# Changing a minibinder against methylmalonyl-CoA epimerase

The target was methylmalonyl-CoA epimerase from the Terrabacteria group.

Target sequence: MTSSAEHSRFLPPGDIHHIGIIVPDIAAAVADYRRLGFLAGETTRVPEQNVDIAAIRAGNSWIELMSPIDHDSGLGRFLANRGQGIHHVAYLVDDLRATLAGLAAGGVELIDREPRVGLHGWVIAFIHPRSCAGVLTELVERASTEAGH

Starting binder: SSSSSSSSSIIESLQRRKIRLAAALTYYRRYGGSDSDSSSDENKEDLENAFISGQAFEFATYKATYPKMSDEELYELLEKEVAKLEKEIEELLQ

All structures and effects on binding described here were computed, and none has been tested experimentally.

## Trial 1: Y62F

The Y62F variant was predicted to engage the target less strongly than the starting binder, the initial reference. Tyr62, in the binder's second helix, had rested against target Gly74 and Arg77, and the variant could not be placed reliably. Phenylalanine lacks only the hydroxyl, so that polar group may suit the arginine's surroundings.

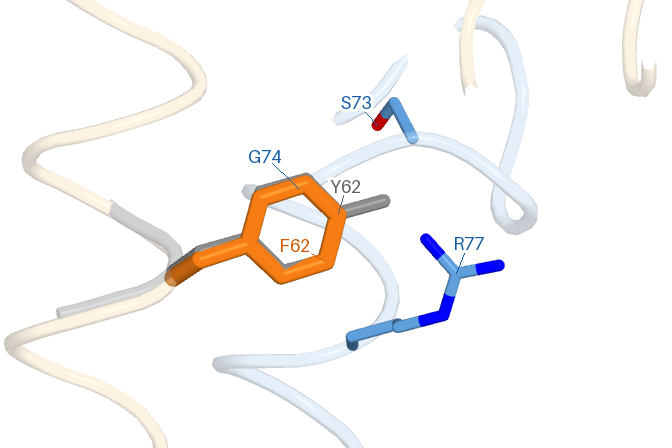
Y62F beside target Ser73, Gly74 and Arg77, with the old side chain gray, the new one orange and target residues blue. Each close-up shows one of several predicted models, with close polar atoms joined by dashes; the text follows the consensus of the predictions, so the two can differ.

## Trial 2: L93K

With L93K, the binder's predicted grip was about the same. Neither leucine nor lysine at this third-helix position kept contact with the target, which probably explains the indifference. The change was not kept.

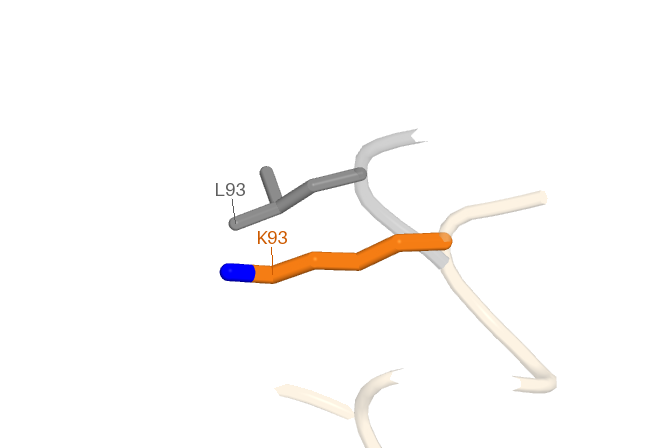
L93K, with no target residue near enough to draw.

## Trial 3: S53V/A64R

S53V/A64R appeared to impair modeled binding severely. In the second helix, Ser53 had hydrogen-bonded to the backbone of target Val117, while Ala64 lay against target Phe78 and Leu136. No dependable complex emerged. Valine cannot make serine's side-chain bond, and arginine is large and charged for a hydrophobic patch, so either could have been responsible.

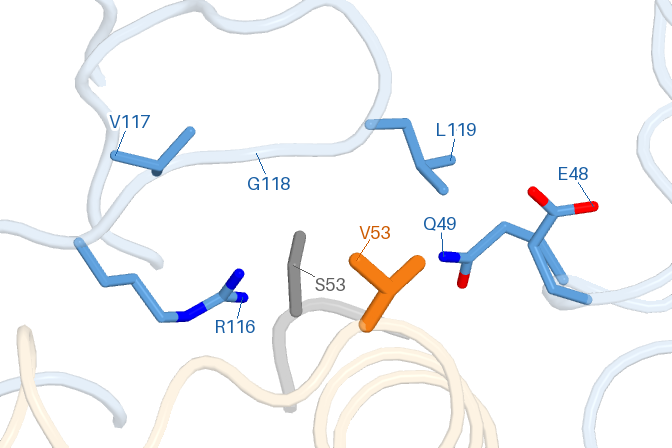
S53V laid onto the earlier pose, near target Gln49, Arg116 and Val117.

## Trial 4: A50R/E81Q

Due to A50R/E81Q, the predicted interaction was badly undermined. Binder Ala50 had only grazed target Gln49, whereas Glu81, in the third helix, formed a salt bridge with target Arg77. The variant's position was uncertain. Neutral glutamine gives up that charge pairing, and the new arginine may have been crowded or repelled near target Arg116.

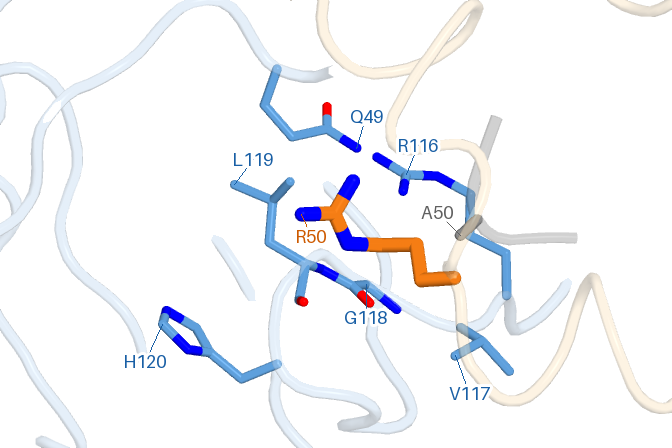
A50R laid onto the earlier pose, near target Gln49, Arg116 and Val117.

## Trial 5: R20H/G32L/L47K/M69L

The R20H/G32L/L47K/M69L variant was predicted to engage the target more strongly and became the reference. In the first helix, His20 replaced arginine's salt bridge to target Asp70 with a hydrogen bond, kept the packing on Asn50 and Ser73, and added Asp72. Nearby, binder Arg16 gained a salt bridge to Asp72.

Leu32 brushed target Ile111 and Arg113, where glycine had made no lasting contact. In the loops, Lys47 gave up leucine's packing on target Arg116, and Leu69 lost a backbone hydrogen bond to target Arg130. A closer fit along the acidic loop may have outweighed these losses, but no change was isolated.

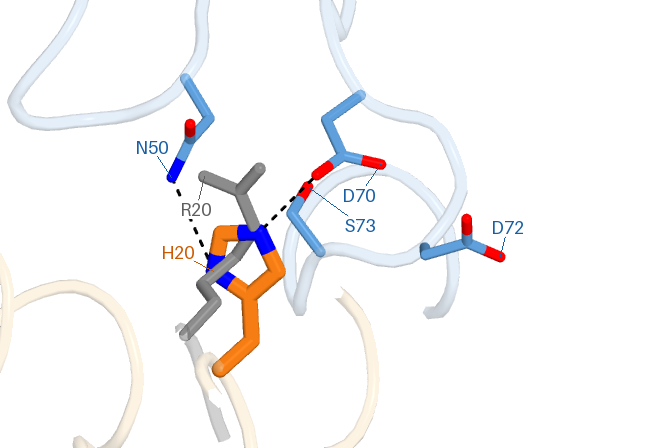
R20H among target Asn50, Asp70, Asp72 and Ser73.

## Trial 6: S53H

With S53H, the binder was expected to grip the target worse. Histidine exchanged serine's hydrogen bond to the target's Val117 backbone for one to Glu64. The binder shifted, and its first helix lost packing on target Asn50, Asp70 and Asp72. The ring was probably too large for the original arrangement.

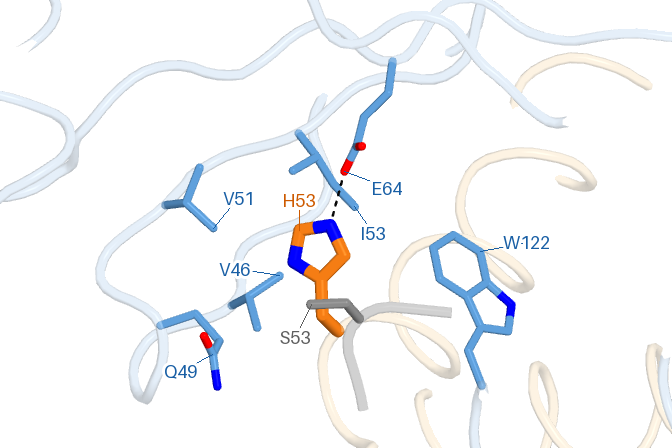
S53H near target Gln49, Glu64 and Trp122, with the old binder laid onto the new pose.

## Trial 7: T65D

T65D appeared to weaken predicted binding greatly. Thr65, at the end of the second helix, had nestled against target Arg77, Phe78 and Asn81, and with aspartate the model found no convincing placement. Losing threonine's methyl group and bringing a charge beside Phe78 probably cost more than the neighboring arginine could repay.

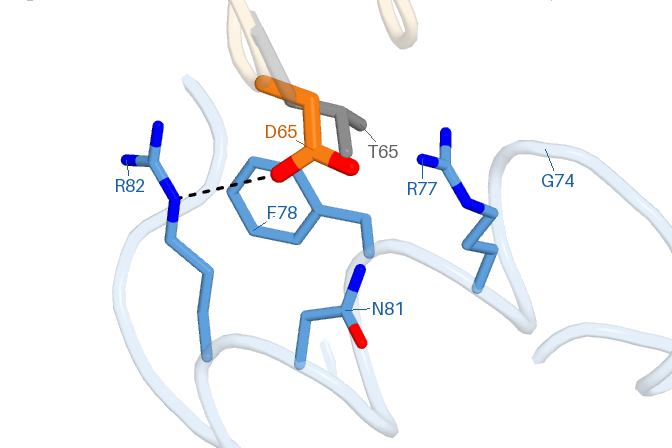
T65D beside target Arg77, Phe78 and Asn81.

## Trial 8: F57Q/T61Y/K63S/T65D

Due to F57Q/T61Y/K63S/T65D, the modeled interaction was severely undermined. Binder Phe57 had packed against target Gln49, Leu75, His87 and Phe126, Thr61 had hydrogen-bonded to His87, and Lys63 to His128. The complex could no longer be modeled reliably. Glutamine offers less hydrophobic surface and tyrosine needs more room than threonine, but T65D alone had already caused a large loss, so the other changes could not be judged.

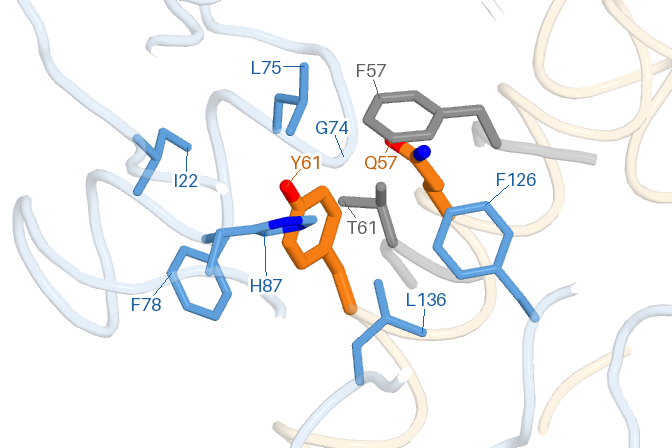
T61Y and F57Q near target Leu75, Phe78, His87 and Phe126.

## Trial 9: A50P

The A50P variant was predicted to engage the target about as strongly as the reference and was not kept. Proline, early in the second helix, packed against target Glu48, where alanine had made no persistent contact. Binder Lys47 and Glu48 gained packing on target Arg116 and Val117, respectively, while binder Arg16 lost packing on target Asp70. These differences may have balanced out.

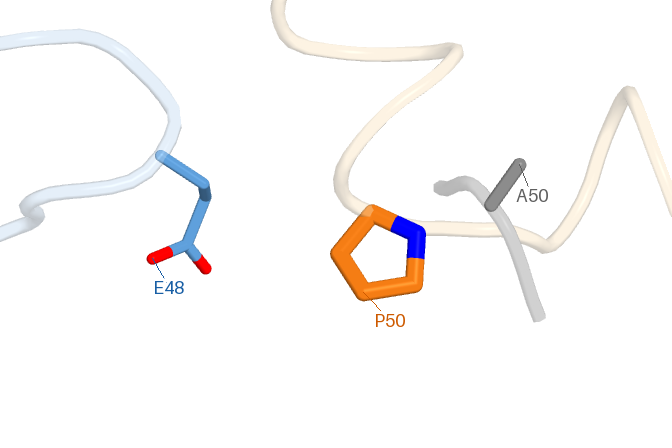
A50P beside target Glu48, with the old binder laid onto the new pose.

## Trial 10: H20N

With H20N, the binder's computed grip was worse. Asparagine only skimmed target Asp70 and Ser73, losing histidine's hydrogen bond and packing, and binder Arg16 lost its salt bridge to target Asp72. Polarity alone seemed insufficient here, perhaps because asparagine fills less space than histidine or arginine.

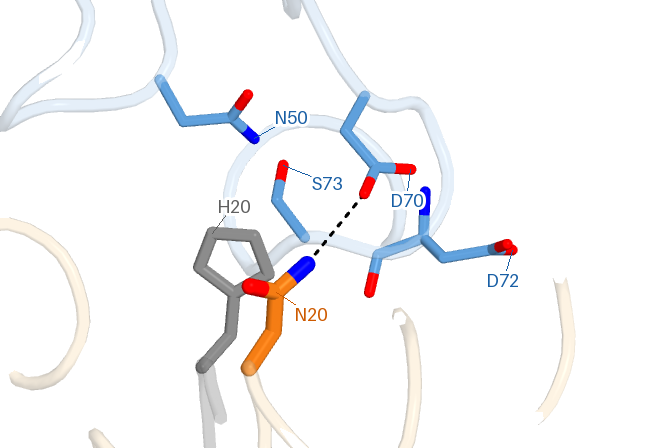
H20N among target Asn50, Asp70, Asp72 and Ser73.

## Trial 11: L32H/F51Y/E58S/S70K

L32H/F51Y/E58S/S70K appeared to impair modeled binding greatly, leaving the binder's placement unresolved. Of these binder residues, only Glu58 had made a firm contact, a hydrogen bond to the backbone of target Gly74, which serine may be too short to reach. Lys70 also put a positive charge where serine had grazed target Arg130. The individual effects remained unknown.

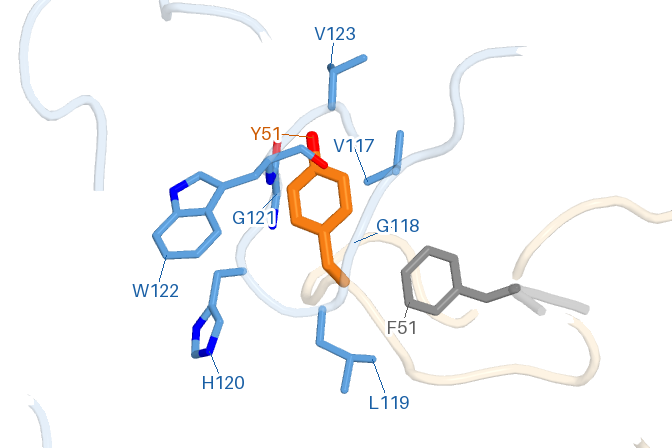
F51Y laid onto the earlier pose, near target Val117, Leu119 and Trp122.

## Trial 12: R17H/S53F/T61H/A64K

Due to R17H/S53F/T61H/A64K, the predicted interaction was heavily undermined, and no trustworthy complex was obtained. Binder Arg17 had lain against target Asp72, and histidine would largely remove its complementary charge. The other changes enlarged small second-helix residues facing target Val117, His87 and Phe78. Crowding was a plausible cause, though it could not be assigned to one position.

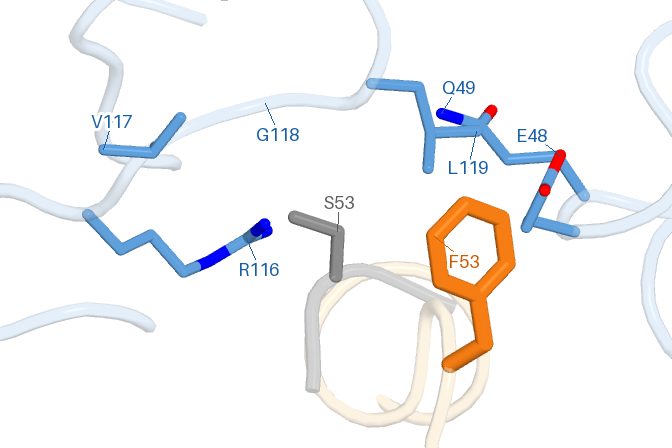
S53F laid onto the earlier pose, near target Gln49, Arg116 and Val117.

## Trial 13: S6E/D71S

The S6E/D71S variant was predicted to engage the target more strongly and became the reference. Binder position 6 stayed clear of the target. At the start of the third helix, Ser71 hydrogen-bonded to target His128, which aspartate had only brushed. A neutral side chain may also sit more easily near target Glu109. This made D71S the likelier contributor, although it was not tried alone.

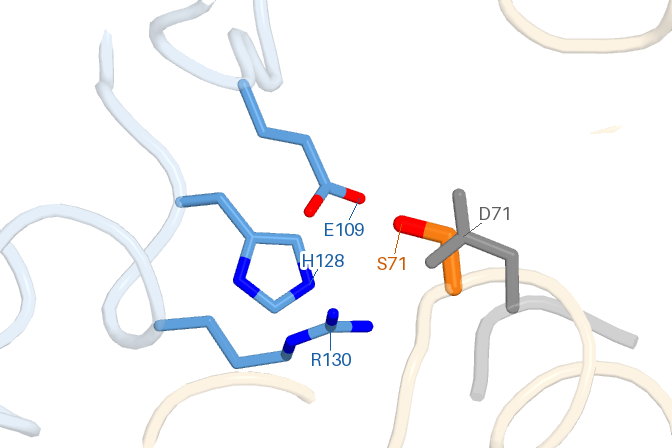
D71S near target Glu109, His128 and Arg130.

## Trial 14: A50P

With A50P, the binder was now predicted to grip the target better, and the change was carried forward. Both alanine and proline touched target Glu48 only lightly, and binder Ser53 lost its hydrogen bond to target Val117, so the contacts did not explain the gain. Proline can suit a helix's first turn, but its neutral result in trial 9 suggested that any benefit depended on the rest of the sequence.

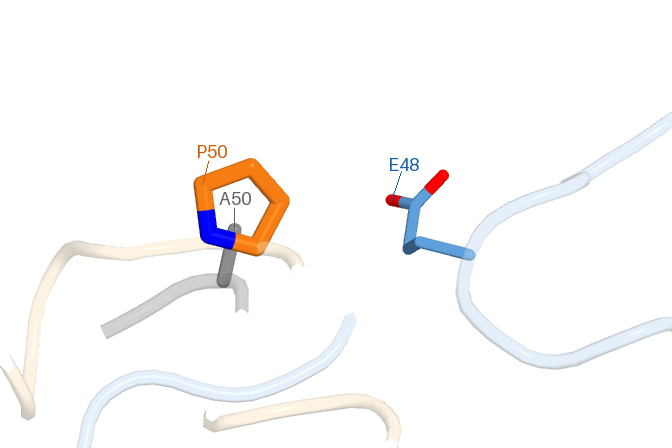
A50P beside target Glu48.

## Trial 15: L69I/E81L

L69I/E81L appeared to impair predicted binding. Ile69 gained a backbone hydrogen bond to target His128, but Leu81 could not maintain glutamate's salt bridge to target Arg77. Binder Tyr66 also lost its hold on Arg77, and binder Phe57 its packing on target Leu75. As in trial 4, removing Glu81 was a plausible but unisolated cause.

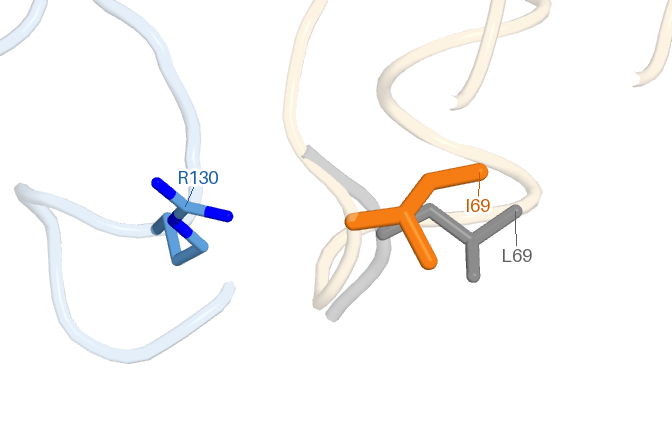
L69I near target Arg130.

## Trial 16: T65D

Due to T65D, the modeled interaction was again severely undermined. Threonine had still packed against target Arg77, Phe78 and Asn81, and the aspartate variant had no well-defined position. The repeat on a different reference suggested a local mismatch that the intervening changes had not relieved.

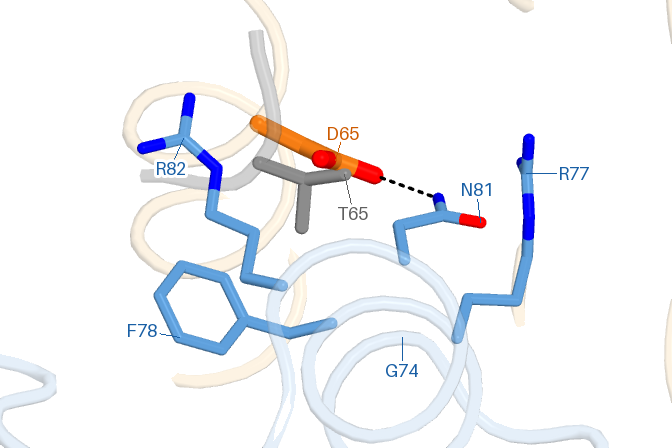
T65D near target Arg77, Phe78, Asn81 and Arg82.

## Trial 17: Y27F/T65D

The Y27F/T65D variant was predicted to engage the target far less strongly than the reference. In the first helix, Phe27 lost tyrosine's hydrogen bond to target Asp112. This time Asp65 formed a salt bridge with target Arg77 and a hydrogen bond with Asn81, but lacked threonine's packing, including that on Phe78. Attractive polar contacts apparently did not make up for what was lost.

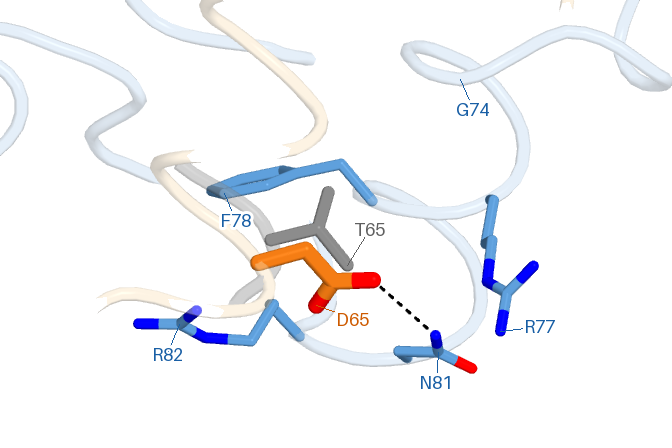
T65D facing target Arg77, Phe78 and Asn81.

## Trial 18: K63A

With K63A, the binder was expected to grip the target better, and it became the reference. Alanine kept the second helix against target His128 and Pro129, while giving up lysine's hydrogen bond to His128 and packing on Ile111. Binder Tyr27 now packed against Ile111 and bonded to its backbone, and the backbone of binder Tyr31 bonded to target Arg113. Removing the long side chain may have let the first helix settle closer.

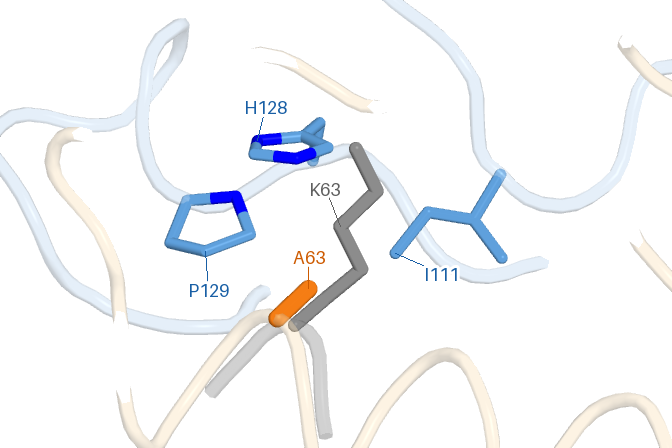
K63A beside target Ile111, His128 and Pro129.

## The resulting design

The best design carried S6E/R20H/G32L/L47K/A50P/K63A/M69L/D71S. It was predicted to bind far better than the starting binder, with a confidently modeled interface.

Final binder: SSSSSESSSIIESLQRRKIHLAAALTYYRRYLGSDSDSSSDENKEDKENPFISGQAFEFATYAATYPKLSSEELYELLEKEVAKLEKEIEELLQ

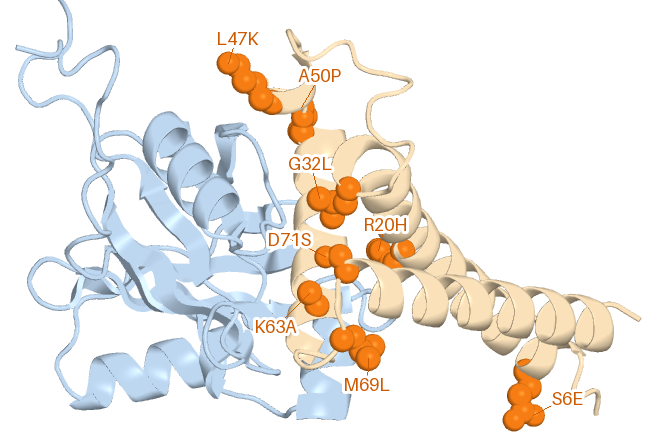
The final complex, with the target pale blue, the binder pale orange and side chains that differ from the start as orange spheres.

## What the predictions favored

The binder's second helix carried the center of the interface, with Phe57, Ala60, Thr61, Ala64 and Thr65 covering target Leu75, Phe78, His87, Phe126 and Leu136. Single changes supported threonine over aspartate at binder position 65, tyrosine over phenylalanine at 62, alanine over lysine at 63, and serine over histidine at 53, where the Val117 bond was present again in the final model. Proline at 50 helped in only one background.

Along the first helix, the predictions favored histidine over asparagine at position 20, with Arg16 and Arg17 complementing target Asp70 and Asp72. Evidence from combined changes was weaker, but was consistent with keeping an aromatic residue at binder position 57, small residues at 61 and 64, serine at 71, and the polar links from binder Tyr27, Glu58 and Glu81 to target Asp112, Gly74 and Arg77, respectively.

The predictions argued against bulky side chains on the close-fitting face of the second helix and, most consistently, against aspartate at position 65, even when it found a salt bridge.